User: The target is a PsbP C-terminal domain-containing protein from Planctomycetaceae, possibly just one domain of it. Where does my 68-residue minibinder sit on it?

Target: MSSRIWLLLITLVVATGCESRPSAPVLSDAPVYQNDQAGFRFRVPDGWLQTASTYLPPGELESERFVVRYQMRSPEQGANLQVLAVNDAPGLDLAEHHAGPSFRVDRWKPQAEPEALEIGGADGVRLVYSGRIGKREMTKEIVAFRRDDGRVYSFVGLFWSTDEKARQQIRRAVESIVWRG

Starting binder: GDPRAIREILVGLDPGERPVVLRVTLRVRATGEEITFHPRLAPDNRELTIEALSDIEVRVEPVASLPW

Predicted starting complex, target first:
Amino acid sequence: MSSRIWLLLITLVVATGCESRPSAPVLSDAPVYQNDQAGFRFRVPDGWLQTASTYLPPGELESERFVVRYQMRSPEQGANLQVLAVNDAPGLDLAEHHAGPSFRVDRWKPQAEPEALEIGGADGVRLVYSGRIGKREMTKEIVAFRRDDGRVYSFVGLFWSTDEKARQQIRRAVESIVWRG
Amino acid sequence: GDPRAIREILVGLDPGERPVVLRVTLRVRATGEEITFHPRLAPDNRELTIEALSDIEVRVEPVASLPW
């Protein structure tokens, strides 16, 4: 047994357990989404379809430019979780911003006062709305994070107001967020 | 083509394949700016649809580990 063979075998076998491994999660069986520019990761709901959309300026739908949009949808329940990024600005009222048009609803009705919270090393605010899509009462539940890169990252959940399973799947996904730094 | 058109790219996990973490790189041709993200495909979440403007280059490759 030579030291060259040992180092090669150690490198190949230990690569799954080397010192760089504690800084990067590689052994999780959970579905994970990580965004390097935004510096977050989270566990996506099991069995949901993944759509990653990016709308770069110009051509974004709102008065502020979207940098990144990610959309996961339940294949069976019509539930939705999106991650939006917008440029932060003085005077940006997040509760008013998210009450505006989305998901073909012209105006979302606030259902609670904004709630401050902390998730995964970042301060955020929960915003909860109701709206009507067809014959269904829908809940739009948002957790928004103002980050030091000058952006607001909003995790936007949409589900039937009576769909407790989708509500919990979305809340678990949002609660799993880890922010870099 | 129309630089405002949206292009769809479907990436899927074949039946029987092990879970994989992908590196997706979106590069804006006009500026060279890049956006990188890492979705995971698994048997219970087998597909990823990438929607990008037509003037954005898209590269998808498997990776052994997340960068952080």

Model: The binder's third strand pairs with the target's backbone around Val32 to Asp36, and its fourth with the target's Gln50 to Thr54. All structures and outcomes here are computed predictions, with no laboratory measurement behind them. Each variant is compared with the working design, meaning the best so far.

User: Should I expect glutamine in place of Thr36 to leave binding intact, or change it?

Model: Change it, for the worse, by prediction. This third-strand position still pairs with the backbone of target Asp36, but loses its backbone hydrogen bond to target Gln37. Threonine's branched side chain favors strands, so it may hold the local shape better.

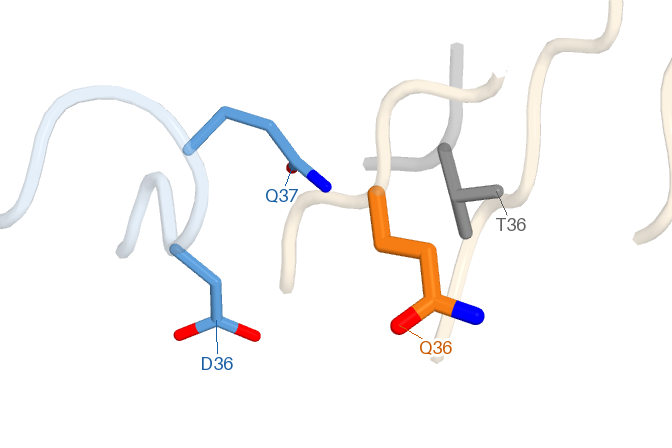
Glutamine (orange) in place of binder Thr36 (gray), with target Asp36 and Gln37 in blue. These views use one predicted model apiece and draw its polar contacts as dashes; the text goes by what most predictions agree on, which may be fewer bonds.

User: Predict the outcome of threonine in place of both Leu48 and Ser65.

Model: Complex formation is predicted to be strongly disfavored. Binder Leu48, on the fourth strand, rests against target Gln50, while binder Ser65, in a loop, only grazes target Arg21. The variant cannot be placed reliably on the target, and neither edit can be singled out.

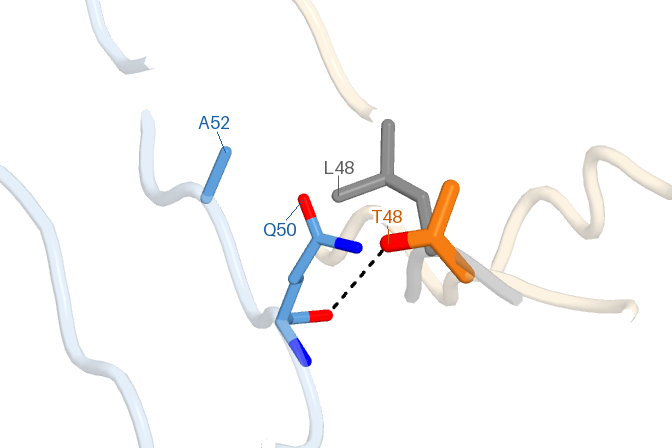
Threonine in place of binder Leu48, with target Gln50 and Ala52.

User: What consequence does isoleucine in place of Pro67 have?

Model: Predicted binding becomes much weaker. This proline in the binder's tail only brushes target Gln34 and Asp36, so its contacts do not explain why no dependable complex emerges. Its rigid ring may help position the neighboring binder Trp68, which lies extensively against the target.

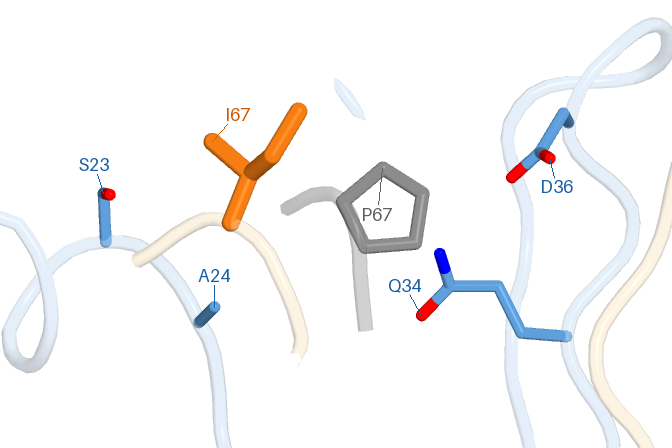
Isoleucine in place of binder Pro67, with target residues including Gln34 and Asp36.

User: Up, down, or flat: binding with glutamine in place of Leu48?

Model: Far down, in the prediction. With this edit alone, the binder has no trustworthy docked position. Although target Gln50 is polar, its side chain has a hydrocarbon stretch, which leucine probably covers better than another glutamine can.

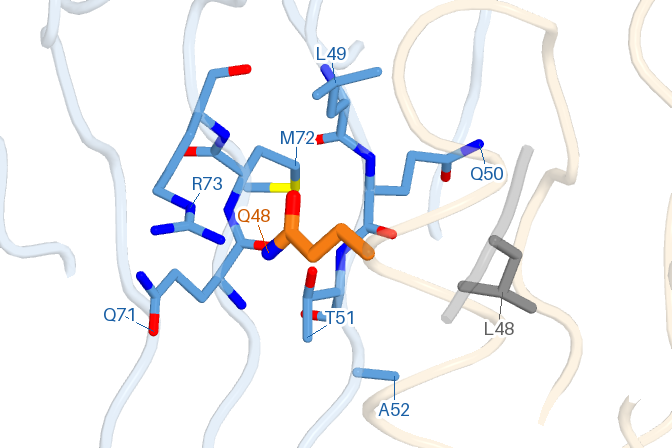
Glutamine in place of binder Leu48, with target residues including Gln50, Thr51 and Ala52.

User: Would a variant with alanine in place of Phe37 and serine in place of Asp44 be preferred over the working design?

Model: Yes, it is predicted to bind better, and it becomes the working design. In a binder loop, Asp44 puts a negative charge close to target Asp46. Serine instead hydrogen-bonds to that aspartate and nestles against it, keeping the backbone bond to target Gly47. On the binder's third strand, alanine retains phenylalanine's contact with target Tyr33 but not with Ala52 or Tyr70. Relief of charge repulsion is a plausible cause, though this variant does not separate the edits.

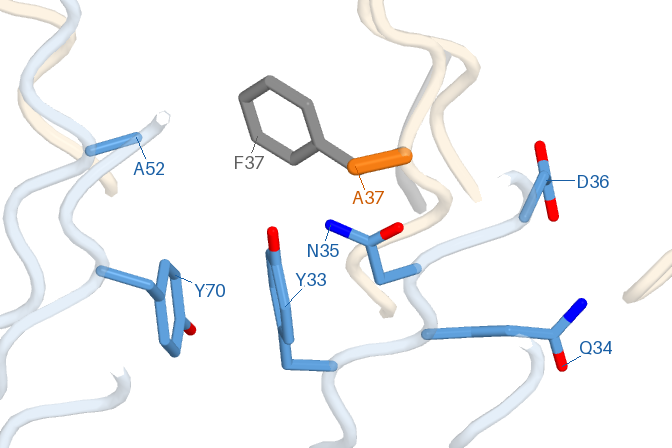
Alanine in place of binder Phe37, with target residues including Tyr33, Ala52 and Tyr70.

User: State how isoleucine in place of His38, with valine in place of Ala42, alters the interaction.

Model: The modelled interaction is greatly diminished. Binder His38 pairs with the backbone of target Gln34 and hydrogen-bonds to target Asp36, while binder Ala42, in a loop, sits against target Pro31. Isoleucine's side chain cannot hydrogen-bond and valine may crowd the proline, but with no reliable structure either explanation is a guess.

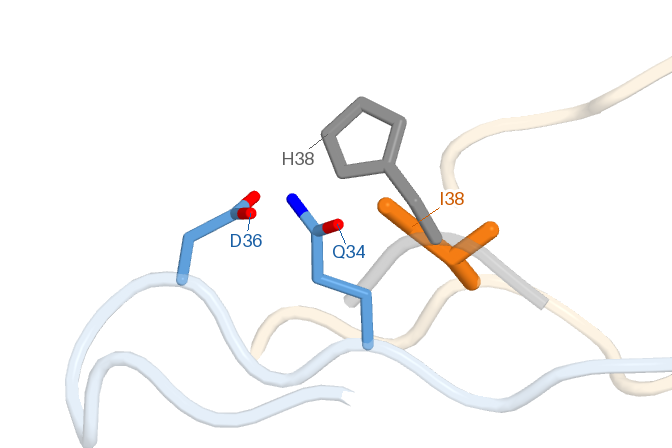
Isoleucine in place of binder His38, with target Gln34 and Asp36.

User: Should I expect glutamine in place of Glu51 and threonine in place of Leu66 to leave binding intact?

Model: Expect a large change for the worse. Binder Glu51 pairs along the target's backbone and hydrogen-bonds to target Ser53 and Tyr55. Leu66, in the binder's tail, lies against target Val32, Gln34 and Arg41. The variant's placement is uncertain, and either altered hydrogen bonding or lost nonpolar surface could be responsible.

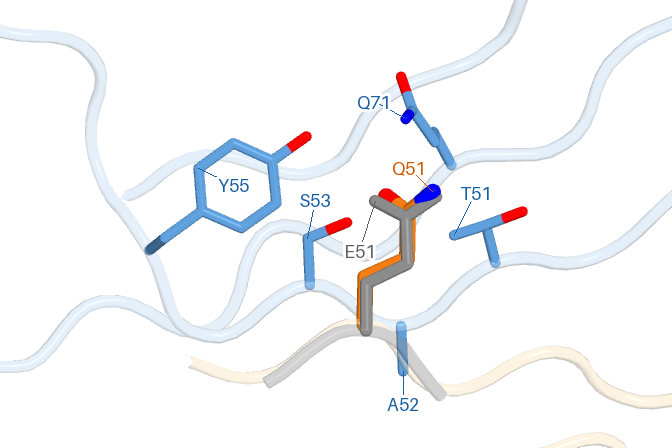
Glutamine in place of binder Glu51, with target residues including Thr51, Ser53 and Tyr55.

User: Predict the outcome of valine in place of Ile50 and proline in place of Ala52.

Model: Complex formation is predicted to be heavily disfavored, with no convincing bound arrangement. The original fourth-strand residues make only glancing contact with target Ala52 and Thr54, respectively. Proline lacks a backbone amide hydrogen and could distort this pairing strand, although its effect is not isolated.

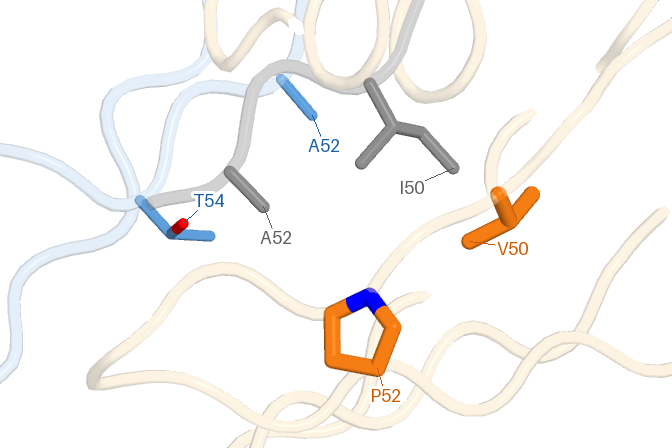
Valine in place of binder Ile50 and proline in place of binder Ala52, with target Ala52 and Thr54.

User: What consequence does phenylalanine in place of Ala37 have?

Model: Predicted binding becomes much stronger, and the edit is carried forward. Where alanine reaches only target Tyr33, the ring also meets target Ala52 and Val68, apparently filling a largely nonpolar patch. The binder shifts, bringing its Leu48 against target Tyr70 and its Trp68 against target Val178. The working design now differs from the start only by Ser44, so the serine accounts for the earlier gain.

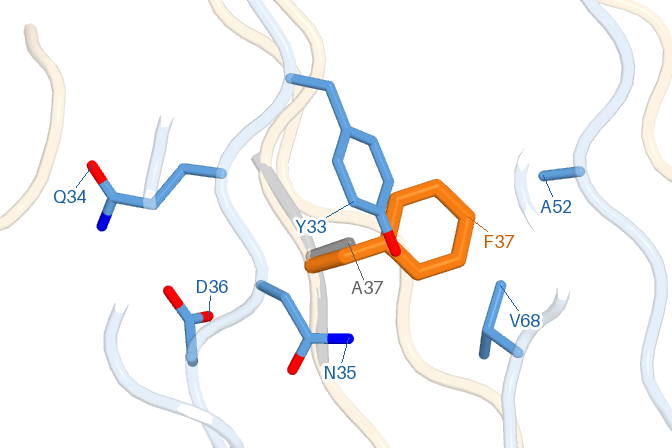
Phenylalanine in place of binder Ala37, with target residues including Tyr33, Ala52 and Val68.

User: Up, down, or flat: binding with aspartate in place of Glu51?

Model: About flat, as computed, so Glu51 stays. The shorter side chain gives up contact with target Thr51 but still meets target Ser53, and backbone pairing with target Ala52 and Thr54 persists. That pairing seems to matter more than side-chain reach.

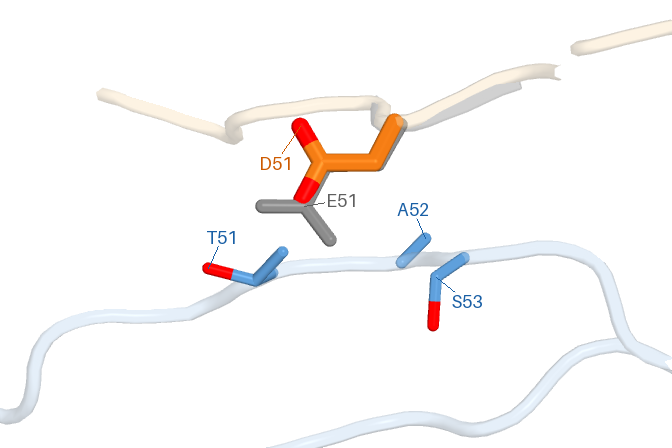
Aspartate in place of binder Glu51, with target Thr51, Ala52 and Ser53.

User: Would tyrosine in place of Arg40 be preferred?

Model: No, the working design is predicted to bind far better. Arg40, on the binder's third strand, hydrogen-bonds to the backbone of target Leu27 and Ala30. Tyrosine keeps the bond to Leu27 and lies along that target loop, but loses the bond to Ala30. The binder shifts, gaining backbone pairing with target Ser3 while losing packing on target Asp29, Pro31 and Asp46. Arginine's flexible, donor-rich side chain may suit the loop's backbone oxygens better than a rigid ring.

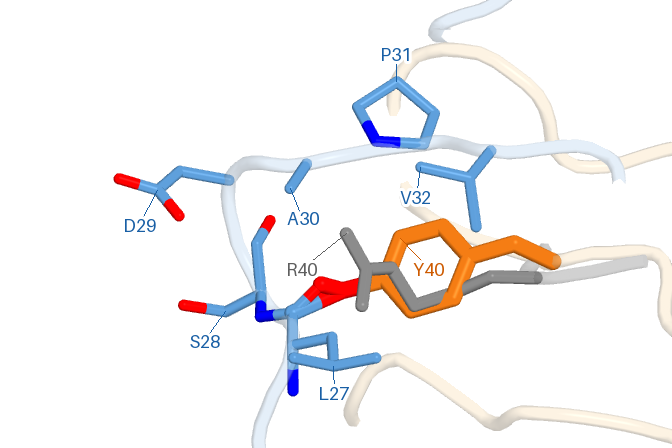
Tyrosine in place of binder Arg40, with target Leu27 through Val32.

User: State how aspartate in place of Glu34 alters the interaction.

Model: It leaves the predicted interaction essentially unaltered and is not kept. Either acid at this third-strand position only skims target Gln37. A salt bridge appears between binder Glu33 and target Arg65, without evident benefit.

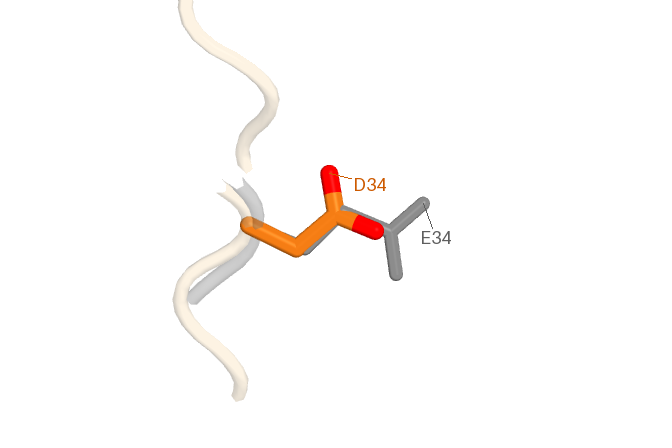
Aspartate in place of binder Glu34, with no target residue near enough to draw.

User: Should I expect lysine in place of Phe37 and asparagine in place of Trp68 to change binding?

Model: Yes, much for the worse, and no credible complex is predicted. Binder Phe37 covers its nonpolar patch, while binder Trp68 spreads over target Gln34, Gly39 to Arg41, and Val178 to Arg180. A charge in the first site and a small polar group in the second could each be costly, but their shares are unknown.

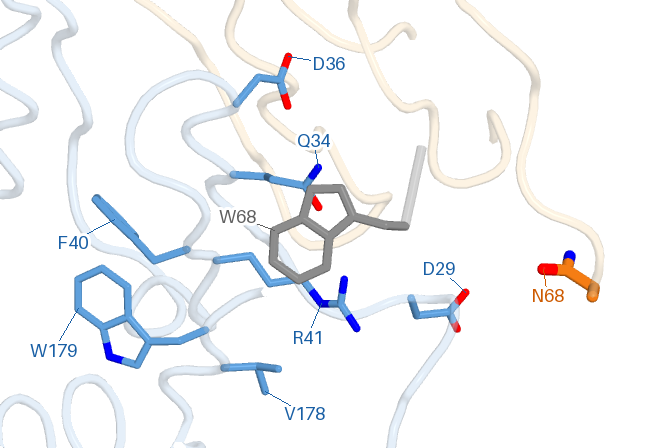
Asparagine in place of binder Trp68, with target residues including Phe40, Arg41 and Trp179.

User: Predict the outcome of glutamate in place of Leu48.

Model: Complex formation is predicted to be strongly disfavored, leaving the binder without a well-defined position. Binder Leu48 now lies against target Gln50, Thr51 and Tyr70. Shielding a charged group from water there is probably expensive, in keeping with the glutamine result.

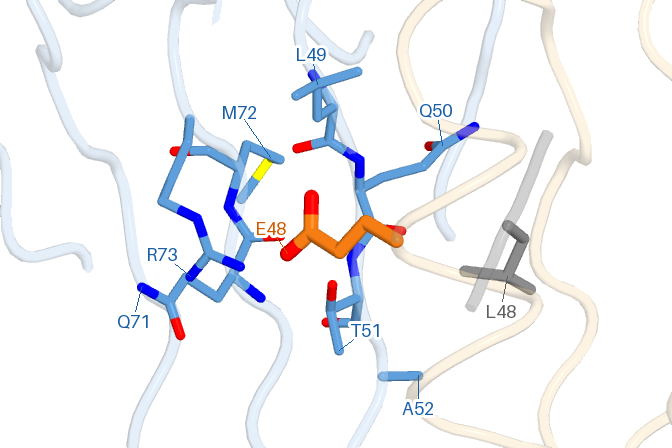
Glutamate in place of binder Leu48, with target residues including Gln50, Thr51 and Ala52.

User: What consequence do leucine in place of Glu34 and isoleucine in place of Glu47 have?

Model: Binding is expected to become weaker. Binder position 34 remains at the fringe of target Gln37. On the fourth strand, binder position 47 loses its backbone hydrogen bond to target Gln50, and its neighbor Leu48 comes away from target Tyr70. That points toward the isoleucine without proving it responsible.

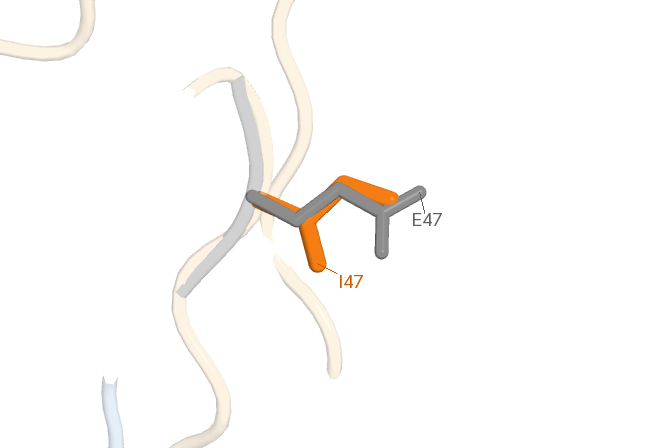
Isoleucine in place of binder Glu47, with no target residue near enough to draw.

User: Up, down, or flat: alanine in place of Leu26 with isoleucine in place of Leu48?

Model: Roughly flat, by prediction, and neither edit is kept. Alanine on the binder's second strand still touches target Thr54. Isoleucine keeps target Gln50 but loses Thr51 and Tyr70, while binder Ile35 and Leu53 gain contacts with target Thr54 and Tyr55, respectively. Set beside the polar replacements, this suggests position 48 mainly needs a sizeable hydrophobic side chain.

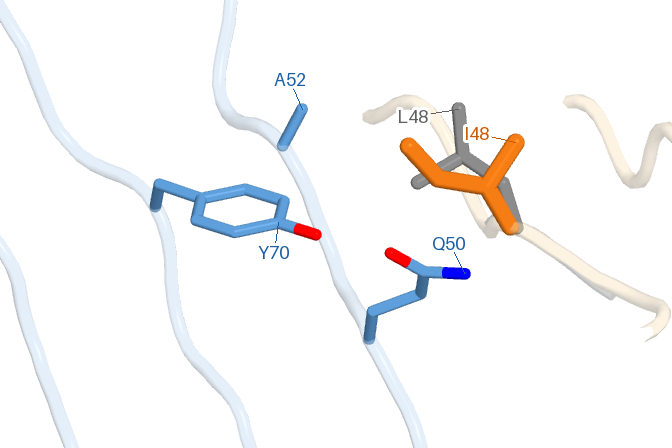
Isoleucine in place of binder Leu48, with target Gln50, Ala52 and Tyr70.

User: Would valine in place of Pro39 be preferred?

Model: Yes, it is predicted to bind better and joins the working design. Proline lightly touches target Val32 and Tyr33, and valine adds only a faint contact with target Gln50, so direct packing explains little. Valine may regularize the third strand between binder His38 and Arg40, which both pair with the target. Elsewhere, binder Glu8 gains a backbone bond with target Ile5.

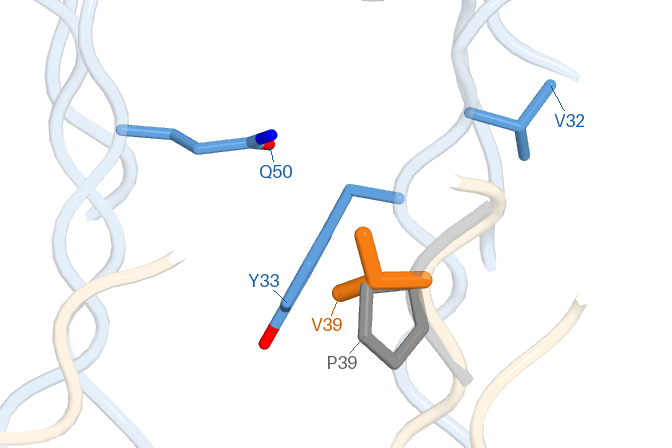
Valine in place of binder Pro39, with target Val32, Tyr33 and Gln50.

User: State how lysine in place of Arg18 alters the interaction.

Model: The computed interaction is about the same, so Arg18 stays. Neither side chain makes a lasting contact with the target from this binder loop, and the charge is conserved.

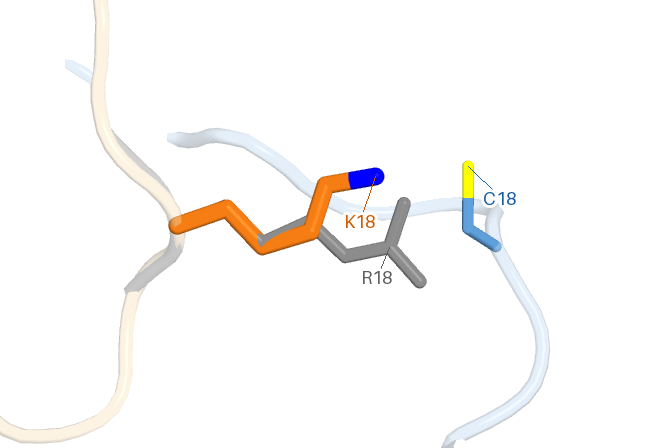
Lysine in place of binder Arg18, with target Cys18.

User: Which design comes out best overall?

Model: The one with serine in place of Asp44 and valine in place of Pro39. It is predicted to bind far better than the start, with a confidently modelled interface.

Final binder: GDPRAIREILVGLDPGERPVVLRVTLRVRATGEEITFHVRLAPSNRELTIEALSDIEVRVEPVASLPW

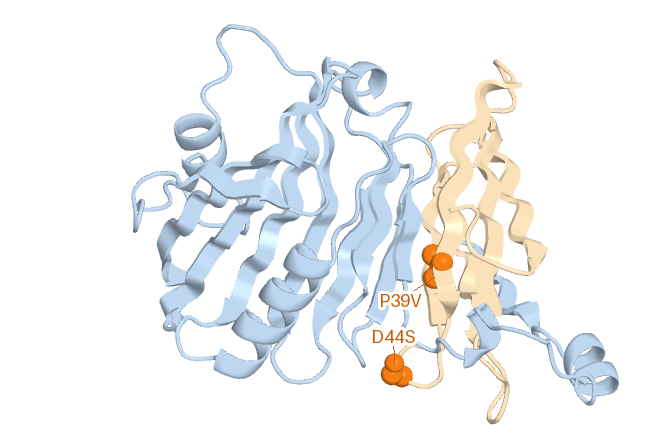
The whole final complex, with the target pale blue, the binder pale orange, and binder Val39 and Ser44 as orange spheres.

User: What does this target want from a binder?

Model: The predictions favor strand pairing, through binder positions 36, 38 and 40 along target Val32 to Asp36, and binder positions 49 and 51 along target Gln50 to Thr54. In the final design, the binder's first strand also pairs with the target's N-terminal stretch. Strand-friendly side chains fare well, with threonine preferred over glutamine at 36 and valine over proline at 39.

On that framework, they favor a binder with phenylalanine at 37, a hydrophobic residue such as leucine at 48, arginine at 40 to bond with the target's loop backbone, and a small, neutral hydrogen-bonding residue at 44. Binder His38, Leu66 and Trp68 look worth keeping, though each is changed only alongside another edit. Conservative edits at binder positions 18, 34 and 51 make little difference.

The predictions argue against a negative charge beside target Asp46 and, in the binder, against polar or charged residues at 48, alanine at 37, tyrosine at 40, isoleucine in place of the tail's Pro67, and probably proline within a pairing strand.